The target is PurS, a subunit of phosphoribosylformylglycinamidine synthase, an enzyme of purine biosynthesis; the chain used here may be only one domain of it.

Target sequence: MARVVVNVMPKTEILDPQGQAVLRALGRIGVNGVRDVRQGKRFELDVDGSVSDEELDRLASTLLANTVIEDYDVVAERADDSDATPVTSTSANEGAN

The binder is a 70-residue minibinder that meets the target with two helices. No binding experiment stands behind this account: structures and effects on binding alike are a model's predictions.

Starting binder sequence: SNYGLSEEEIEEIIEIFERANRSEEADVDAYAAYLIKENGKLSKDEEKKYKITLMGYKIYSKRIRSVLLQ

Modelled complex:
């Protein structure tokens, strides 16, 4: 099982109405030192080994993020067992001679 | 491909994504209206950002339908 995080943030060149609404609200309640607010989405996925890195990126780029107006990244922590156990002083080579 | 789901079930999934998209688009329209009320019109920079943002929502809606209804 692996944990995958998809972070989605609005691009700087688009309108972010949620961030701007929060920024205005902060000013109205007297918090005057906040210069900008940008609001994004964080998706946390628990995936099994049947989901490839390519599929994860496809899900992020098509369903979880709107890539015209948002940037995303995919951070995966795979608990995989591909760490090869070091062989002792003897090895076998299947295709060599 | 219908993912082994009925047409009604696929449309329900599409609505999950499109509902959020419509809510965000409405917020962008409201913010643009606020700027016009405060300043008389959108600046050229604001107008460019607004158009790109609205285009993004249209493209996303087509994208999710393409992915889910193929």
């Amino acid at each position: 099982m692996a944990r995958v995080v998809v972070n989605v943030m609005p691009k700087t060149e688009i309108l972010d109405p949620q961030g701007q609404a929060v920024l205005r609200a902060l000013g109205r309640i007297g918090v005057n030192g906040v210069r900008d607010v940008r609001q994004g989405k964080r998706f946390e996925l628990d995936v099994d080994g049947s989901v490839s890195d390519e599929e994860l990126d496809r899900l992020a780029s098509t369903l979880l993020a709107n890539t015209v107006i948002e940037d995303y990244d995919v951070v995966a922590e795979r608990a995989d067992d591909s760490d090869a156990t070091p062989v002792t002083s003897t090895s076998a080579n299947e295709g060599a001679n | 491909s219908n993912y082994g789901l009925s047409e009604e079930e696929i449309e329900e999934i599409i609505e999950i994504f499109e509902r959020a998209n419509r809510s965000e688009e409405a917020d962008v329209d409201a913010y643009a209206a606020y700027l016009i009320k405060e300043n008389g019109k959108l600046s050229k920079d604001e107008e460019k950002k607004y158009k790109i943002t609205l285009m993004g929502y249209k493209i996303y809606s087509k994208r999710i339908r393409s992915v889910l209804l193929q």

The site on the target is mixed. Loop residues Glu13, Ile14 and Leu15 lead into a helix carrying Pro17, Gln18, Gln20 and Arg24. A second stretch runs from Ser61, Thr62 and Leu63 through the loop residues Ala65 to Ile69. Strand residues Lys41 and Glu70 add one charge of each sign. The surface therefore offers greasy patches, exposed backbone and a few charges.

In the starting model, the binder's first helix places Phe17 on the target's Leu63, Val28 on Pro17, and Tyr31 and Tyr34 by Arg24. Its Glu24 sits near the target's Glu70, a pairing of like charges. The second helix runs from Lys49, by the target's Glu13 to Leu15, through Thr53, Gly56, Tyr57 and Tyr60 to Arg63, Ile64 and Val67, which lie by Thr62 and Leu63.

The first mutant carries I52Q, in the binder's second helix. For the binder in complex with the target, it is predicted to be an affinity-neutral change. Ile52 only grazes the target's Ile14 and Ile69, and Gln52 makes similarly light contact with Glu13, Ile14 and Ile69. With so little contact before or after, exchanging a greasy side chain for a polar one of similar length probably has little to act on. The parent sequence stays as it is.

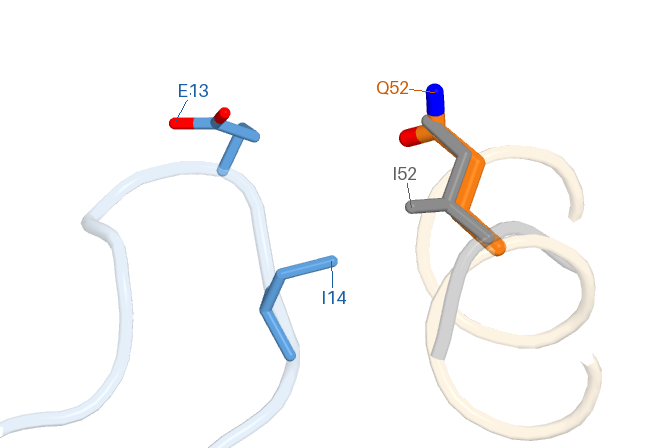
Close-up of I52Q, with the old side chain in gray, the new one in orange and the target's Glu13 and Ile14 in blue. Here and below, any dashes link polar atoms that lie close in one sampled model; the discussion ignores those that don't recur across predictions.

Next comes T53M, one position along the same helix. Binding to the target is predicted to be greatly enhanced by it. The side chain of Thr53 hydrogen-bonds to the backbone of the target's Leu15. Met53 gives that up and lies against the target's Ile14, Leu15, Pro17 and Ile69. Contacts from the binder's Asp27 to Pro17 and Tyr50 to Leu15 drop out, yet the mutant still comes out far ahead. The likely reason is that a long, nonpolar side chain suits this greasy patch better than a short polar one. Met53 joins the parent sequence.

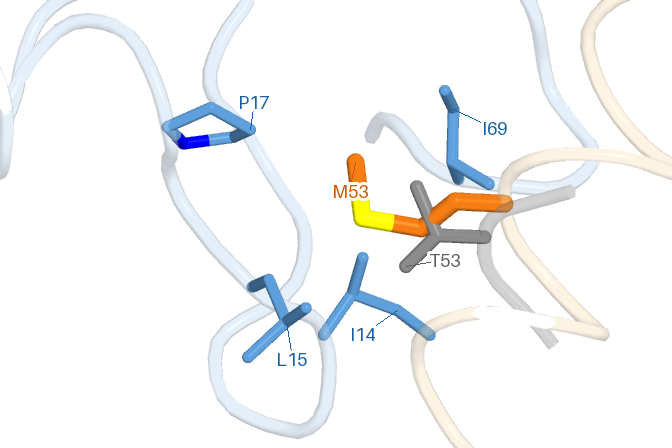
Close-up of T53M beside the target's Ile14, Leu15, Pro17 and Ile69.

R63K swaps one positive side chain for another near the far end of the second helix. The complex formed by the target and this mutant is likely much looser than with the parent sequence. Arg63 hydrogen-bonds to the target's Thr67; Lys63 keeps that bond and also rests on Thr62. Elsewhere, the binder's Tyr31 loses its contact with Arg24, and Lys49 loses Leu15. Those losses may contribute, but the local contacts don't explain so large a drop. Arg63 stays.

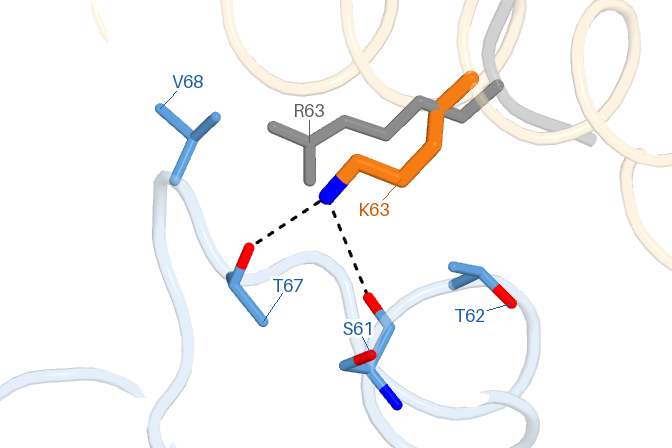
Close-up of R63K beside the target's Ser61, Thr62, Thr67 and Val68.

R63I takes the charge away from the same position. The interaction made by this mutant is predicted to keep the strength of the parent sequence. Ile63 loses the hydrogen bond to the target's Thr67 and lies on Thr62 instead, while the binder's Tyr31 again loses Arg24. So neither the positive charge nor that hydrogen bond looks essential here, which makes the lysine result harder to explain, not easier. With no predicted gain, Arg63 is retained.

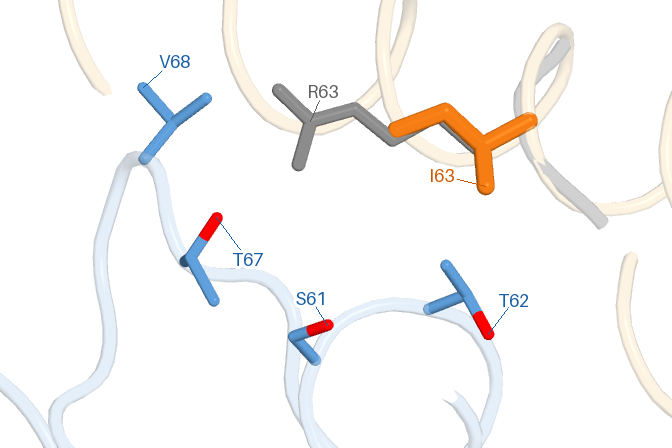
Close-up of R63I beside the target's Ser61, Thr62, Thr67 and Val68.

G56N adds a polar side chain in the middle of the second helix. For the binder in complex with the target, it is predicted to be a strongly affinity-reducing change. Gly56 has no side chain, and its backbone hydrogen-bonds to the target's Asn66. With Asn56 the model doesn't settle on a reliable placement, so no new contacts can be read. A plausible reading is that the added bulk interferes with a close approach. Gly56 remains in the parent sequence.

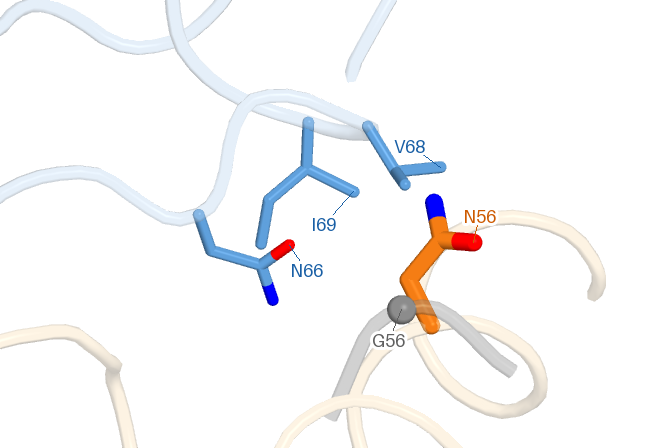
Close-up of G56N beside the target's Asn66, Val68 and Ile69.

I64K puts a charge on the second helix where it faces the target's Leu63. Binding to the target is predicted to be greatly diminished by it. Ile64 rests on Leu63, one nonpolar side chain against another. Lys64 has no dependable modelled position, so its own contacts are unknown. The probable cost is a charged group placed where the target offers a greasy partner. The parent sequence keeps Ile64.

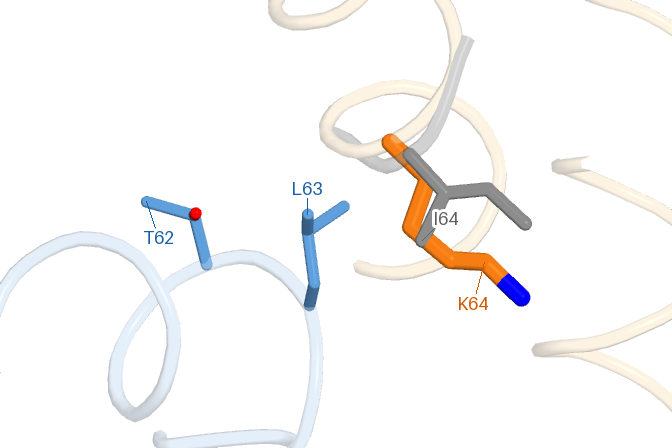
Close-up of I64K beside the target's Thr62 and Leu63.

Y60L trades an aromatic residue on the second helix for an aliphatic one. The complex with this mutant is likely much looser than with the parent sequence. Tyr60 does two jobs: its side chain hydrogen-bonds to the backbone of the target's Leu63, and it also lies against Leu63 and Asn66. Leucine is nonpolar but has no hydroxyl, so it can't replace that hydrogen bond, and its modelled position is uncertain. Losing the polar half of the job probably hurts. Tyr60 stays.

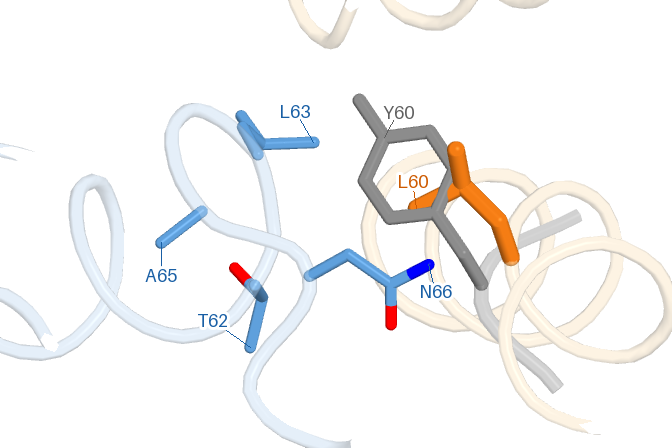
Close-up of Y60L beside the target's Thr62, Leu63, Ala65 and Asn66.

I52A returns to a position already visited, now with Met53 next door. The interaction made by this mutant is predicted to lose much of its strength against the parent sequence. In this background Ile52 sits firmly on the target's Ile14, where before it made only light contact. Ala52 is much shorter, and the model gives it no trustworthy pose. Loss of side-chain bulk is the likely problem. That is compatible with the neutral glutamine, which is about as long as isoleucine, though glutamine was modelled beside Thr53 and not Met53. Ile52 is kept.

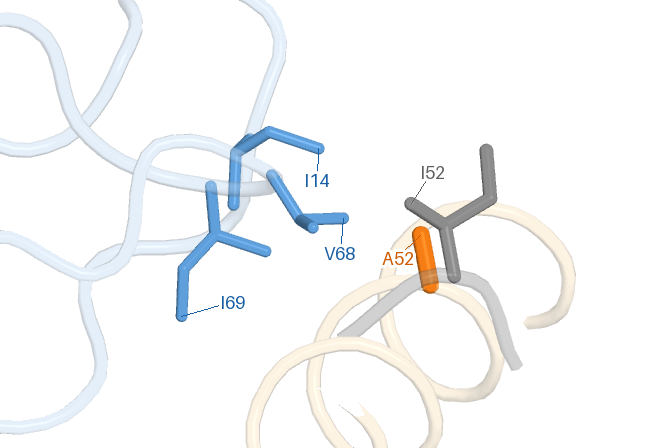
Close-up of I52A beside the target's Ile14, Val68 and Ile69.

V28L lengthens a nonpolar side chain on the binder's first helix. For the binder in complex with the target, it is predicted to be an affinity-enhancing change, a clear one though smaller than that of T53M. Val28 and Leu28 both rest on the target's Pro17, and the binder's Tyr31 loses its contact with Arg24. The contact list therefore shows no new partner to account for the gain; the larger side chain may simply cover Pro17 better. Leu28 now joins Met53 in the parent sequence.

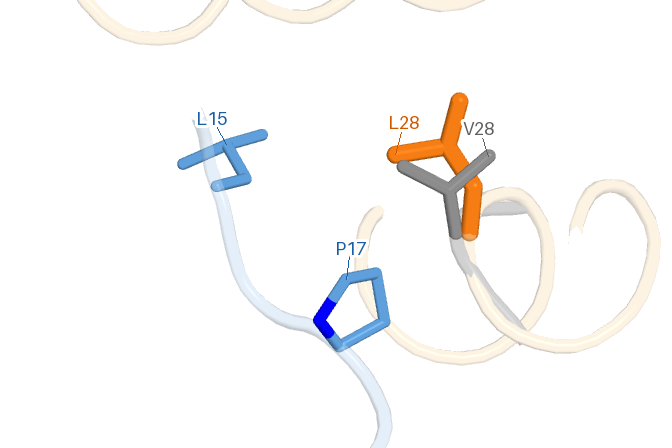
Close-up of V28L beside the target's Leu15 and Pro17.

Y34M replaces an aromatic residue with a flexible nonpolar one on the first helix. Binding to the target is predicted to be unaffected by it. Tyr34 lies along the target's Arg24, and Met34 does the same. The binder's Glu38 gains a salt bridge with Arg24, while Lys49 loses Glu13 and Leu15, and Ile52 loses Ile14. These gains and losses may offset one another. An aromatic ring doesn't appear to be required here, but Tyr34 stays in the parent sequence.

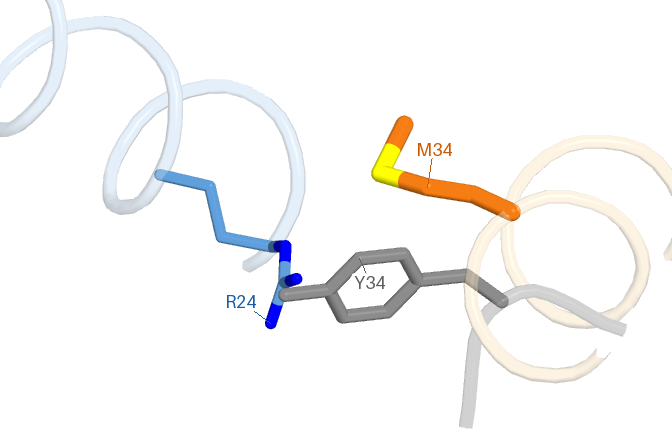
Close-up of Y34M beside the target's Arg24.

Y34H tests a smaller, more polar ring at that position. The complex with this mutant is likely looser than with the parent sequence, by a plain margin. His34 still touches the target's Arg24 and adds a hydrogen bond to it, and the binder's Asp27 gains contact and a hydrogen bond with Gln18. On contacts alone this should look like an improvement, so they don't explain the result. Possibly the larger, less polar surface shared by tyrosine and methionine matters more than the extra hydrogen bond. Tyr34 is retained.

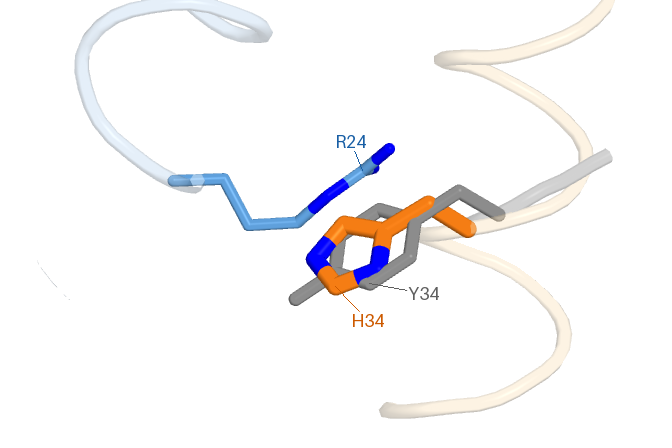
Close-up of Y34H beside the target's Arg24.

E46Y places a large aromatic side chain near the start of the second helix. The interaction made by this mutant is predicted to lose much of its strength against the parent sequence. Glu46 merely skims the target's Leu15, whereas Tyr46 lies against it. Leu28 also reaches Leu15, Tyr31 regains Arg24, and Asp27 bonds to Gln18. Against that, the binder's Phe17 leaves Leu63 and Glu24 loses its salt bridge with the target's Lys41. The local gain probably comes at the expense of those contacts elsewhere. Glu46 stays.

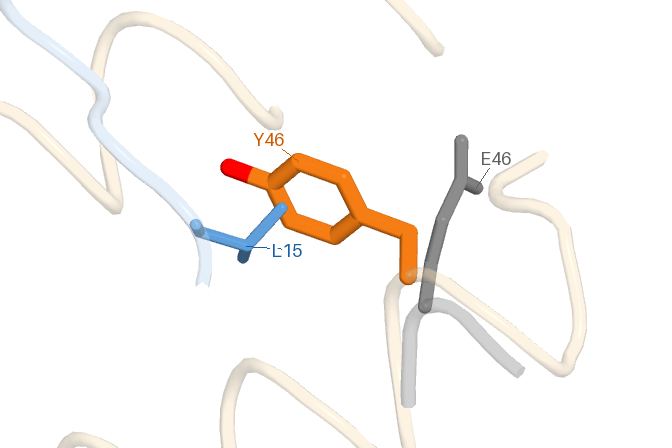
Close-up of E46Y beside the target's Leu15.

E24V removes a negative charge from the first helix. For the binder in complex with the target, it is predicted to be a strongly affinity-reducing change. Glu24 forms a salt bridge with the target's Lys41, though it also sits near the like-charged Glu70. Val24 would relieve that repulsion but can't form the salt bridge, and its placement is unclear in the model. The attraction to Lys41 seems to outweigh the repulsion. Glu24 remains.

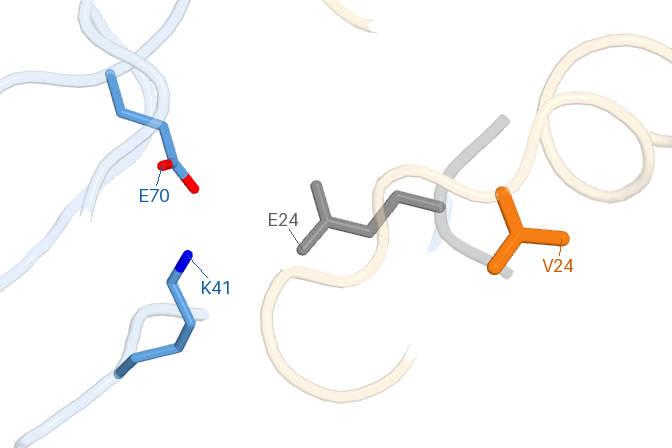
Close-up of E24V beside the target's Lys41 and Glu70.

I64L keeps the residue facing the target's Leu63 nonpolar and changes only its shape. Binding to the target is predicted to be diminished by it, plainly but less severely than by I64K. Ile64 rests well on Leu63; Leu64 scarcely reaches it. Greasiness alone is apparently not enough, and the branching of isoleucine seems to fit better. The parent sequence keeps Ile64.

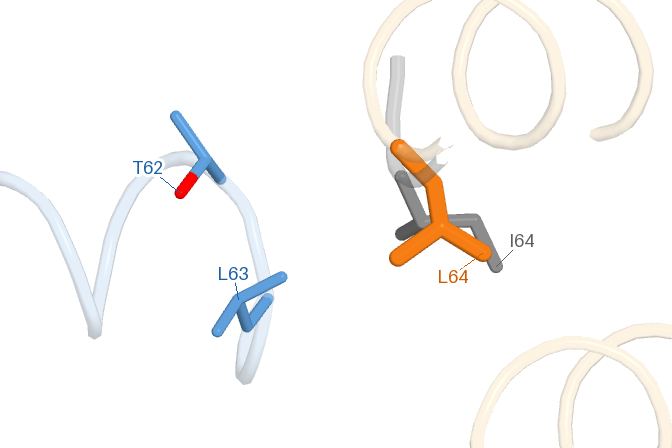
Close-up of I64L beside the target's Thr62 and Leu63.

L28E puts a negative charge where Leu28 covers the target's Pro17. The complex with this mutant is likely much looser than with the parent sequence. Leu28 makes a nonpolar contact with Pro17; Glu28 has no reliable modelled contacts. A charged side chain gains little from a proline surface, which probably accounts for the loss. Leu28 stays.

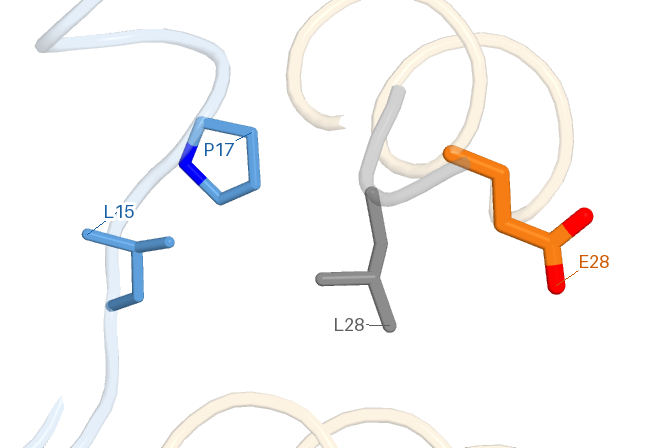
Close-up of L28E beside the target's Leu15 and Pro17.

G56Y puts a bulky aromatic side chain at the glycine position. The interaction made by this mutant is predicted to lose much of its strength against the parent sequence. Gly56 offers its backbone to the target's Asn66, and the model finds no settled pose for Tyr56. As with asparagine, the likely trouble is a side chain where there is little room for one. Gly56 is kept.

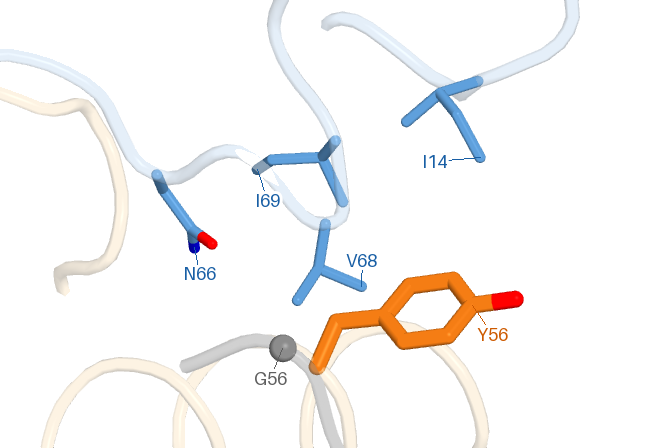
Close-up of G56Y beside the target's Ile14, Asn66, Val68 and Ile69.

The best design overall carries T53M/V28L, and its predicted binding is far better than that of the starting binder.

Final binder sequence: SNYGLSEEEIEEIIEIFERANRSEEADLDAYAAYLIKENGKLSKDEEKKYKIMLMGYKIYSKRIRSVLLQ

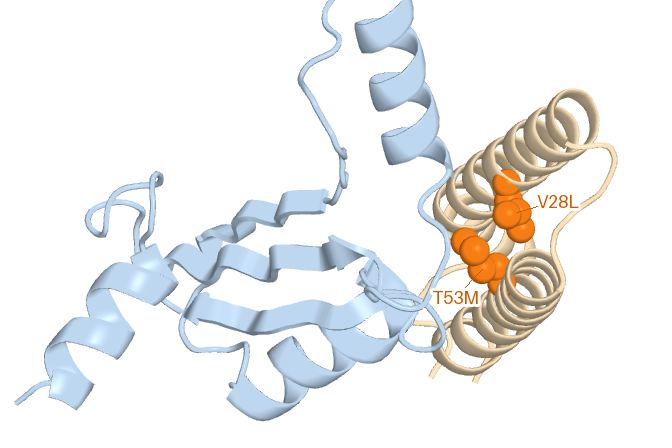
The whole final complex, with the target in pale blue, the binder in pale orange, and the side chains that differ from the start, Leu28 and Met53, as orange spheres.

What this target wants, as far as the predictions go, is a binder whose second helix carries most of the interface. Position 53 favors a long nonpolar side chain over the target's Ile14, Leu15, Pro17 and Ile69. Position 52 needs length: alanine is predicted to fail, while glutamine was tolerated only in the earlier background. Position 56 favors glycine, since both larger residues tried there cost a great deal. Position 60 favors tyrosine, which combines a hydrogen bond to the backbone of Leu63 with contact on its surface. Position 64 favors isoleucine; leucine is worse and lysine much worse.

On the first helix, position 28 favors a nonpolar side chain on Pro17, with leucine ahead of valine and glutamate strongly disfavored. Position 24 favors glutamate, which can pair with the target's Lys41. Position 34 accepts tyrosine or methionine beside Arg24, but not histidine.

Avoid charges facing Pro17 or Leu63, bulk at position 56, and a tyrosine at position 46, whose new contact accompanies losses elsewhere. Position 63 remains an open question: isoleucine matches arginine while lysine falls far behind, and the contacts don't say why.